Substitution notes: an 86-residue minibinder against NusB from Thiotrichaceae

The target is the transcription antitermination protein NusB from Thiotrichaceae, possibly a single domain of it. In bacteria, NusB helps RNA polymerase read through termination signals. The starting design is a minibinder with three helices. Modelled against the target, it settles into no placement that can be trusted, so its contacts cannot be read at the outset. Structures and binding effects alike are computed, with the effects inferred from the modelled complexes; nothing here is measured.

Target sequence: MAKISPQQAYVAQRRVARKLSLMAMYQWQINAESFADIYTYYQVDESMASDLRKADNEYFKVLTETAMRDADDLDEKLIPFLDRPLDQIGPIEHAVLMLGLIELRDYPEVSFKTAVNEWVNLCKKFGPEQSFKFVNGVLDKLGTELRPHEKTAS

Starting design: SEEERKRALLERANEIHARLERVEAEGPASPEAAQALIEEMERAKQAIHESGLIFPKEAVRLIVRFFMARGRVRDAHEEEEARRRQ

This is the structural model for those sequences.
Amino acid sequence: MAKISPQQAYVAQRRVARKLSLMAMYQWQINAESFADIYTYYQVDESMASDLRKADNEYFKVLTETAMRDADDLDEKLIPFLDRPLDQIGPIEHAVLMLGLIELRDYPEVSFKTAVNEWVNLCKKFGPEQSFKFVNGVLDKLGTELRPHEKTAS
Amino acid sequence: SEEERKRALLERANEIHARLERVEAEGPASPEAAQALIEEMERAKQAIHESGLIFPKEAVRLIVRFFMARGRVRDAHEEEEARRRQ
């Protein structure tokens, strides 16, 4: 049987946290459900509770609350890199872009390549067909601007 | 009316969710059937977003369960296809 290293466990817990933050941001975008109400719901819904037990819950909370708090700022920063108006971007793609921007902006311990890959994969799994290509292009441009030394090294 | 539109959209979403639950329990009839159900889910989601209507949080939570269930349906189907090749 294979052992998972502490580092592998840490990465896996963060991966689940990203997934939960995406789902929470989707809910918030549609009807402005508060983080407190979403978190309470995830604790009692069996499917979400299973993921909550596997997640880095601090990271889930901080990503989600940062995105909700900074939403207008994040949108303002995203708009120059979009090929279409913001209101024509689906809620999954939009949430992925906001969360990806936060990770690139605020979490230098997550490499540029890792951040883009993780968010693009979530968009691939949960977003419309082929939407991950659009998200990849936008996050790559954001990363080039936000992490110029790291982008050129990767 | 606005209330009739909201009720119709929610009934469609609930119907699709019930079908996803059945596919989760029994597996999809075929890859094509699984894909068709996912496409129906996407259209229902799009109709809700395009309506401009405000829905109760329970309806949005239902859509989140669609996303989570879709992943499980796709995973189960991929596993069955792999078994058939053996």

Each round tries one substitution on the working design, the best version so far. A substitution is carried forward only if it is predicted to improve on that version.

1. Round 1 tries K57Y, near the start of the binder's helix 3. It replaces a long, positively charged side chain with a large aromatic one. With no dependable placement, what Lys57 touches is unknown. Predicted outcome of K57Y: it destabilizes the complex with the target, so Lys57 stays. Tyr57 has no trustworthy placement either, and the contacts offer no explanation.

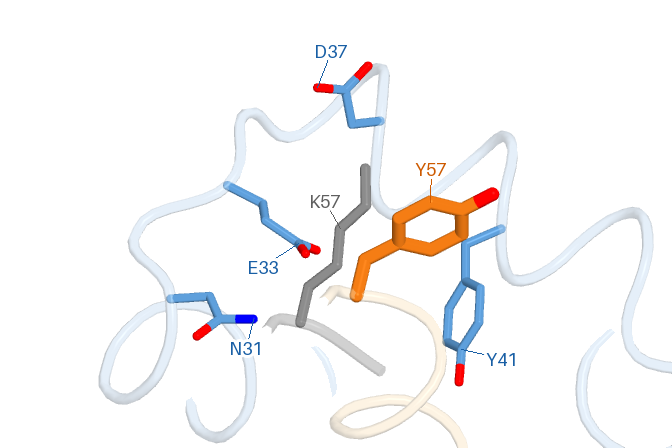
K57Y on the binder, with the old side chain in gray, the new one in orange, and target residues Asn31, Glu33, Asp37 and Tyr41 in blue. Each close-up shows one of several predicted models, with close polar atoms joined by dashes; a bond that most other predictions lack is treated as absent in the text.

2. Round 2 tries V64K, further along helix 3, exchanging a compact nonpolar side chain for a long charged one. The contacts of Val64 are still unreadable. Should V64K be adopted, the target is predicted to be held more weakly, and the working design keeps Val64. Lys64 brings no reliable pose, so the reason stays open.

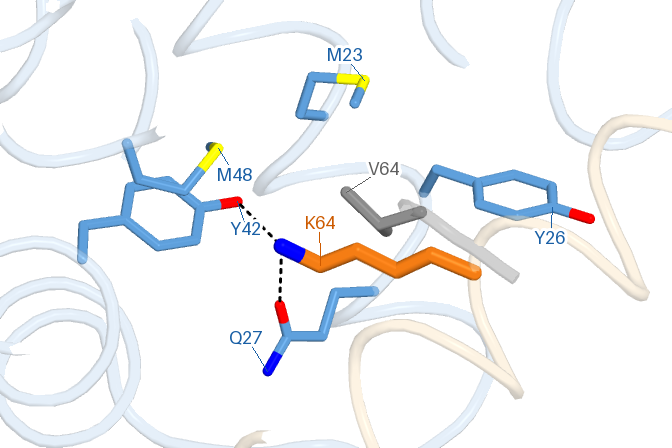
V64K on the binder, with target residues Met23, Tyr26, Gln27, Tyr42 and Met48.

3. Round 3 tries E21R on helix 1, reversing the charge from negative to positive. Glu21 has no readable contacts beforehand. The model suggests that E21R leaves affinity for the target much higher than before, and it joins the working design. The complex now has a pose that can be read, with helices 2 and 3 against the target. Arg21 itself has no lasting contact there, so the contacts do not explain the gain.

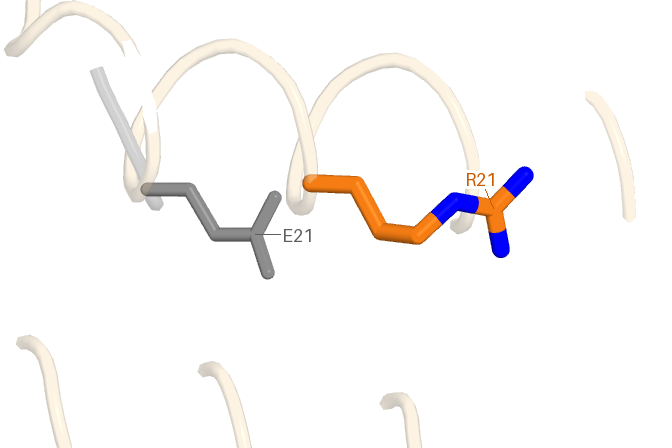
E21R on the binder, with the old binder laid onto the new pose and no target residue close enough to be drawn.

4. Round 4 tries F55M, in the loop between helices 2 and 3. The backbone of Phe55 hydrogen-bonds to the target's Asn31. Engineered into the working design, F55M is predicted to loosen binding to the target greatly, and it is dropped. Met55 keeps the backbone bond and rests against the target's Ile30, while the binder's Val64 gains contact with Tyr26. On helix 2, however, Met41 loses Ile30, and Glu42 loses both its hydrogen bond and its packing with Tyr26. The likely reason is that these losses outweigh the local gains.

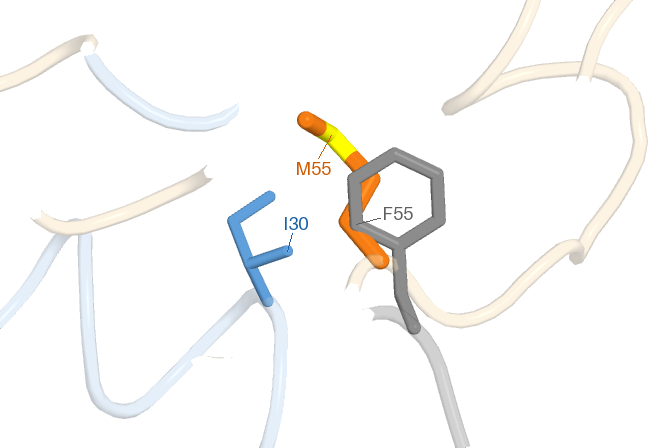
F55M on the binder, with target residue Ile30.

5. Round 5 tries F67Y, in the middle of helix 3, which adds a hydroxyl to an aromatic ring. Phe67 packs against the target's Met23, Tyr26 and Ile92. The grip of the F67Y variant on the target is predicted to loosen sharply, so Phe67 stays. Tyr67 keeps all three neighbors and adds Phe126; His49 gains a hydrogen bond to Tyr26, and Val64 also packs there. Met41 and Glu42 again lose their contacts with Ile30 and Tyr26. A polar hydroxyl probably suits this largely nonpolar pocket poorly.

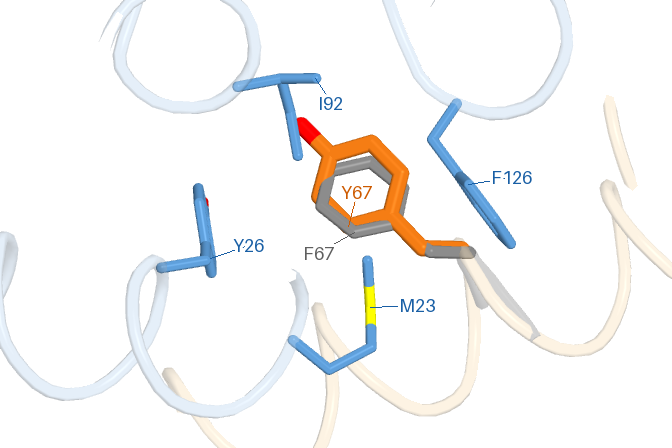
F67Y on the binder, with target residues Met23, Tyr26, Ile92 and Phe126.

6. Round 6 tries D75A, toward the end of helix 3, removing a negative charge. Asp75 forms a salt bridge with the target's Lys125 and packs against it. When D75A is applied, contact with the target should weaken greatly, by prediction, and the working design is unchanged. The variant has no dependable pose. Alanine carries no charge to pair with Lys125, which probably accounts for at least part of the loss.

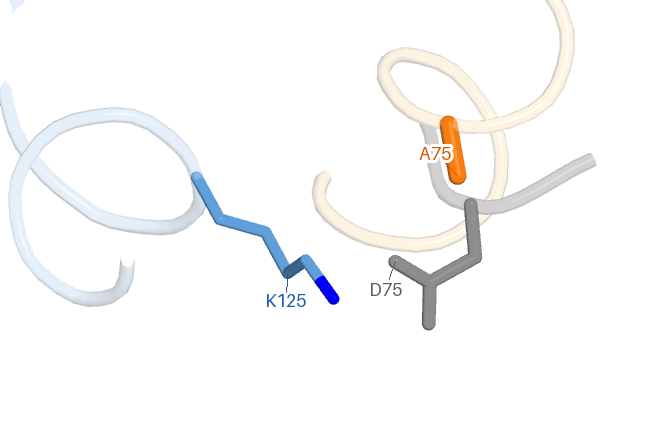
D75A on the binder, with target residue Lys125.

7. Round 7 tries K45Q on helix 2, giving a shorter, uncharged side chain. Lys45 lies against the target's Ile30. Predicted outcome of K45Q: it strongly destabilizes the complex with the target, and Lys45 is kept. Gln45 only grazes Ile92 and Phe126. His49 now meets Pro91, and Arg70 hydrogen-bonds to the backbone of Lys125, but Met41 and Glu42 lose Ile30 and Tyr26. The shorter glutamine probably cannot replace the cover lysine gives Ile30.

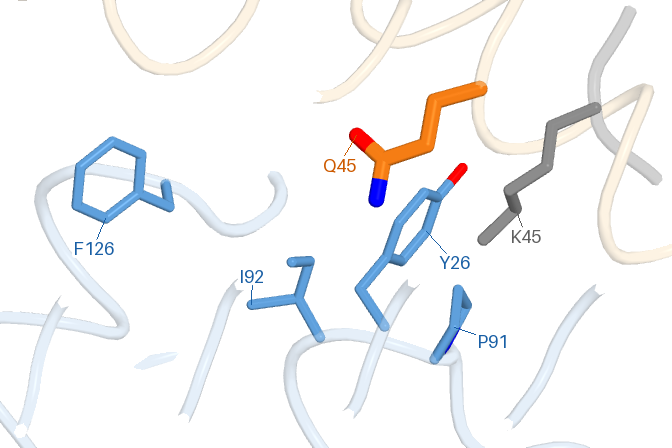
K45Q on the binder, with the old binder laid onto the new pose and target residues Tyr26, Pro91, Ile92 and Phe126.

8. Round 8 returns to position 57 with K57I, exchanging the charged chain for a branched nonpolar one. In the readable pose, Lys57 packs against the target's Glu33. Should K57I be adopted, the target is predicted to be held about equally tightly; with no gain, it is not carried forward. Ile57 still packs on Glu33, though Glu42 loses its packing on Tyr26. The preserved contact probably explains why so little changes.

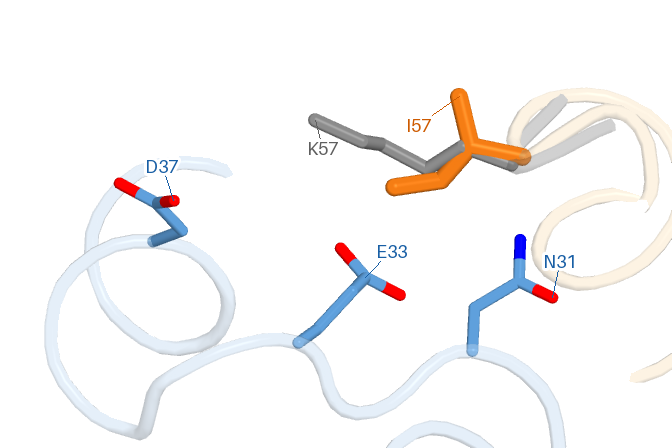
K57I on the binder, with target residues Asn31, Glu33 and Asp37.

9. Round 9 tries F55Y, back in the loop, where the backbone of Phe55 bonds to the target's Asn31. The model suggests that F55Y leaves affinity for the target lower than before, and Phe55 remains. Tyr55 holds the backbone bond and packs on Ile30, but Met41 loses Ile30 and Glu42 loses its packing on Tyr26. As with F55M, contact gained at the loop probably does not repay what helix 2 gives up.

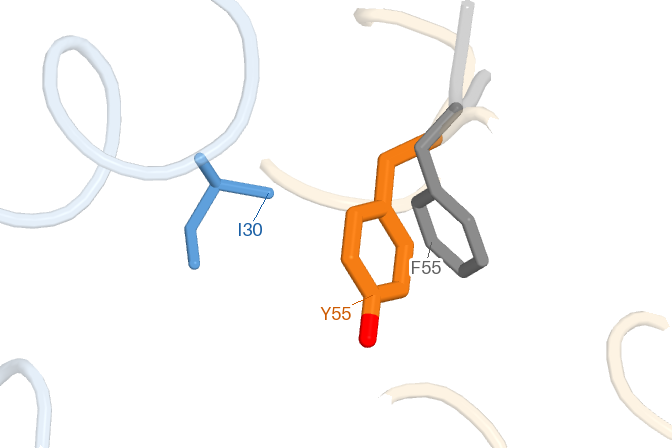
F55Y on the binder, with target residue Ile30.

10. Round 10 tries G71V on helix 3, adding a branched side chain where there was none. Gly71 makes only slight contact with the target's Lys125 and Phe126. Engineered into the working design, G71V is predicted to loosen binding to the target, and it is set aside. Val71 packs firmly on both residues, Arg21 forms a salt bridge with the target's Glu46, Val64 reaches Tyr26 and Phe67 reaches Phe126. Yet Met41 and Glu42 lose Ile30 and Tyr26. The added bulk may shift the binder away from its better fit.

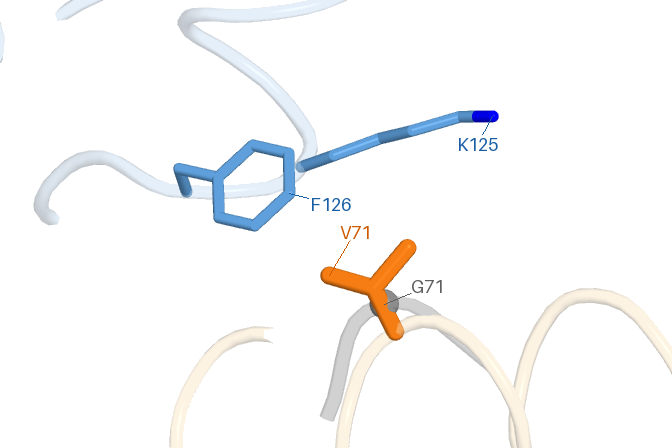
G71V on the binder, with target residues Lys125 and Phe126.

11. Round 11 tries R61P on helix 3. Arg61 forms a salt bridge with the target's Glu33 and packs on Tyr41. The grip of the R61P variant on the target is predicted to loosen severely, so Arg61 stays for now. No reliable pose remains. Proline disrupts helices and carries no charge for Glu33, and either effect could contribute.

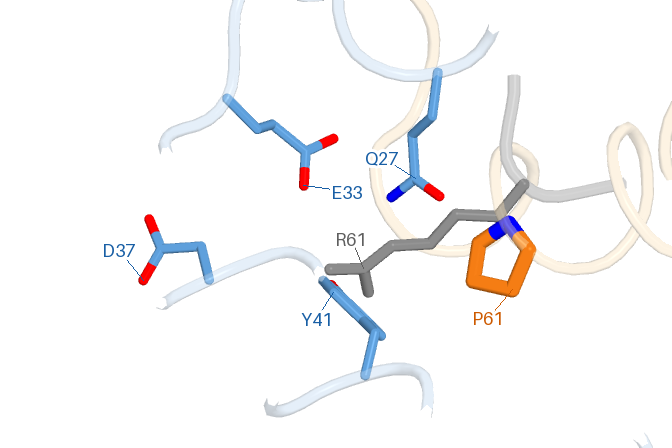
R61P on the binder, with target residues Gln27, Glu33, Asp37 and Tyr41.

12. Round 12 tries I54H, in the loop beside Phe55, replacing a nonpolar side chain with a polar ring. Ile54 just brushes the target's Asn31. When I54H is applied, contact with the target should strengthen, by prediction, and His54 enters the working design. It packs more fully on Asn31, as does the binder's Val60. A polar side chain is probably better company for asparagine than isoleucine is.

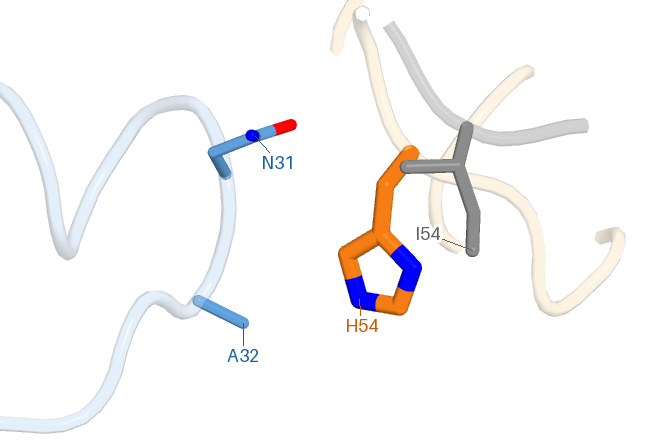
I54H on the binder, with target residues Asn31 and Ala32.

13. Round 13 tries R61N, at the position tested with proline. Arg61 still pairs with the target's Glu33 and packs on Tyr41. Predicted outcome of R61N: it stabilizes the complex with the target, and Asn61 is carried forward. The salt bridge gives way to a hydrogen bond with Gln27, the packing on Tyr41 remains, and Val60 loses Asn31. The shorter polar side chain probably suits Gln27 well enough to offset the lost charge pair.

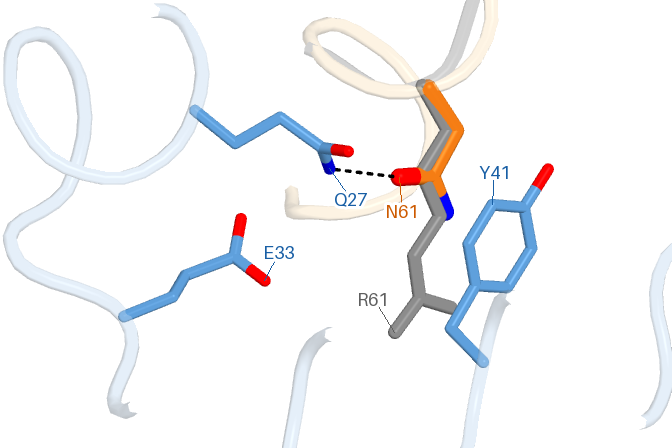
R61N on the binder, with target residues Gln27, Glu33 and Tyr41.

14. Round 14 tries H49F on helix 2. The side chain of His49 hydrogen-bonds to the backbone of the target's Ile30 and packs on that residue. Should H49F be adopted, the target is predicted to be held far more weakly, and His49 stays. The pose is no longer dependable. Phenylalanine keeps an aromatic ring but cannot make the side-chain hydrogen bond, a likely cause.

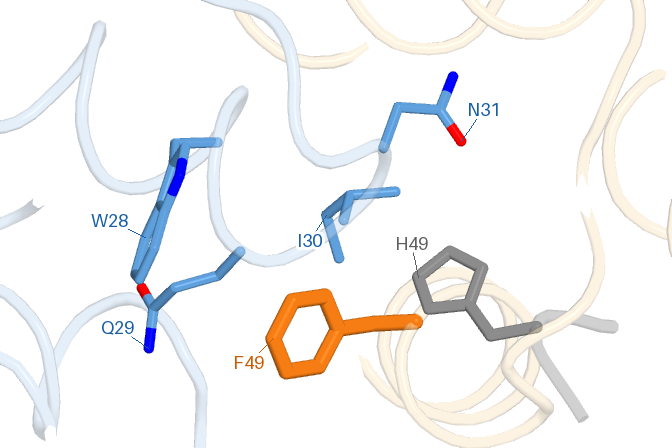
H49F on the binder, with the variant laid onto the earlier design's pose and target residues Trp28, Gln29, Ile30 and Asn31.

15. Round 15 tries V64P on helix 3, where Val64 packs on the target's Met23 and Gln27. The model suggests that V64P leaves affinity for the target lower than before, so valine is retained. Pro64 keeps both contacts and adds Met48, and Val60 gains Asn31 but loses Tyr26, while Lys57 loses its packing on Glu33. Proline's poor fit within a helix is a plausible reason.

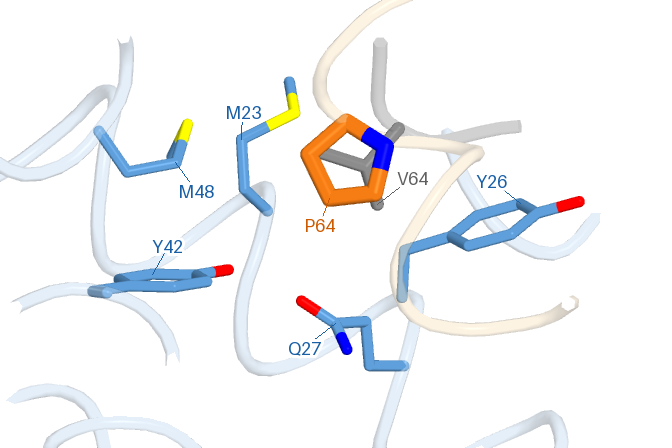
V64P on the binder, with target residues Met23, Tyr26, Gln27, Tyr42 and Met48.

16. Round 16 tries H54I, which restores the original loop residue in the presence of Asn61. His54 now touches the target's Asn31 only lightly. Engineered into the working design, H54I is predicted to loosen binding to the target greatly, and His54 stays. Ile54 finds no lasting contact, His49 loses its packing on Ile30, and Lys57 loses a salt bridge with Asp37. As in round 12, a polar residue probably suits this spot better.

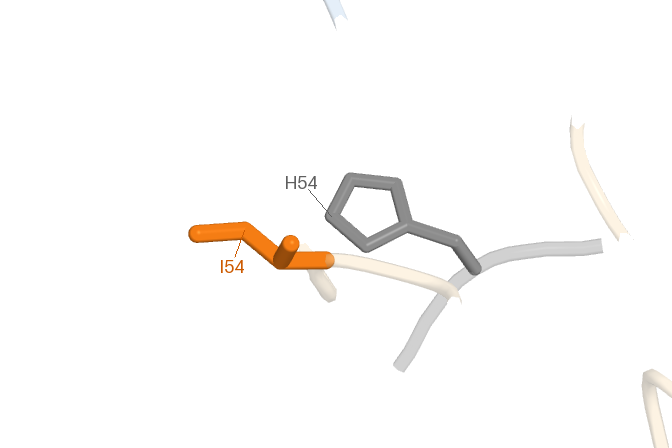
H54I on the binder, with the old binder laid onto the new pose and no target residue close enough to be drawn.

17. Round 17 tries V60A on helix 3, trimming a side chain that packs on the target's Tyr26, Gln27 and Ile30. The grip of the V60A variant on the target is predicted to loosen drastically, and Val60 is kept. No trustworthy pose survives. Alanine is smaller and probably leaves those three residues poorly covered.

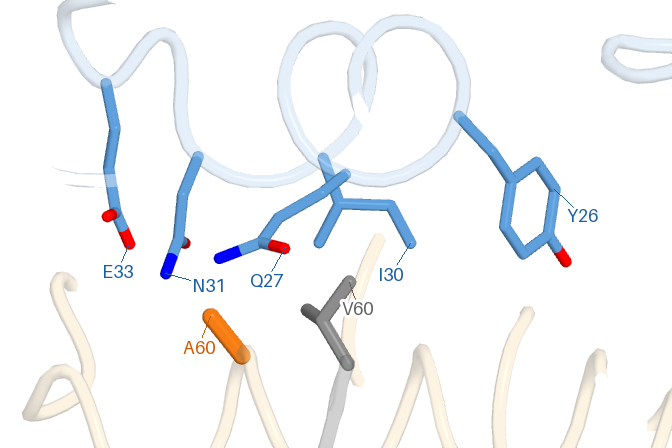
V60A on the binder, with target residues Tyr26, Gln27, Ile30, Asn31 and Glu33.

The best design overall is the working design after round 13, which carries E21R, I54H and R61N. It is predicted to bind far more tightly than the starting design, in a pose the model now supports with confidence.

Final design: SEEERKRALLERANEIHARLRRVEAEGPASPEAAQALIEEMERAKQAIHESGLHFPKEAVNLIVRFFMARGRVRDAHEEEEARRRQ

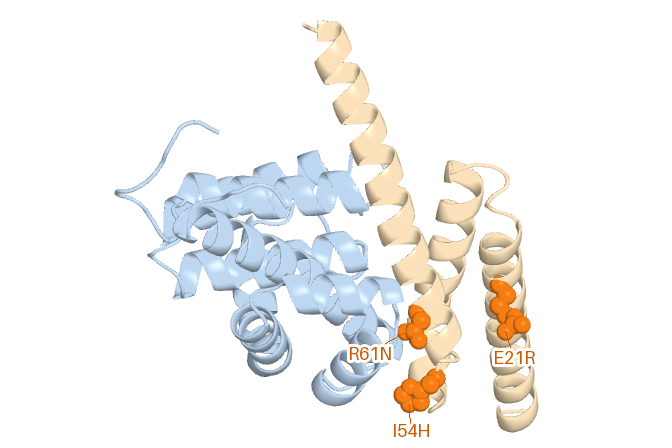
The whole final complex, with the target in pale blue, the binder in pale orange, and the side chains that differ from the start as orange spheres.

What this target wants from a binder, as far as the predictions go, is a nonpolar core framed by well-placed polar and charged contacts. Helix 2 covers the target's Ile30 and Tyr26 through Met41, Glu42, Lys45 and His49. The tests favor a long lysine at 45 and a side chain able to hydrogen-bond at 49. On helix 3, the predictions favor valine at 60 and 64 and phenylalanine at 67, facing Met23, Tyr26, Gln27, Ile30 and Ile92. Position 61 favors asparagine over arginine, and 75 needs the negative charge that meets Lys125. Nearby, Arg74 and Glu78 pair with Glu129 and Lys124, though neither was varied.

In the loop, position 54 favors histidine over isoleucine, and 55 favors phenylalanine over methionine or tyrosine. Position 57 tolerates isoleucine; tyrosine did worse there, but only before a readable pose existed. Arg21 helps greatly for reasons the contacts do not show. The predictions advise against proline within helix 3, added bulk at Gly71, and a hydroxyl at position 67. They also warn against judging a substitution by its own new contacts alone: several added local packing while helix 2 lost its hold on Ile30 and Tyr26, and all of those were predicted to bind less well.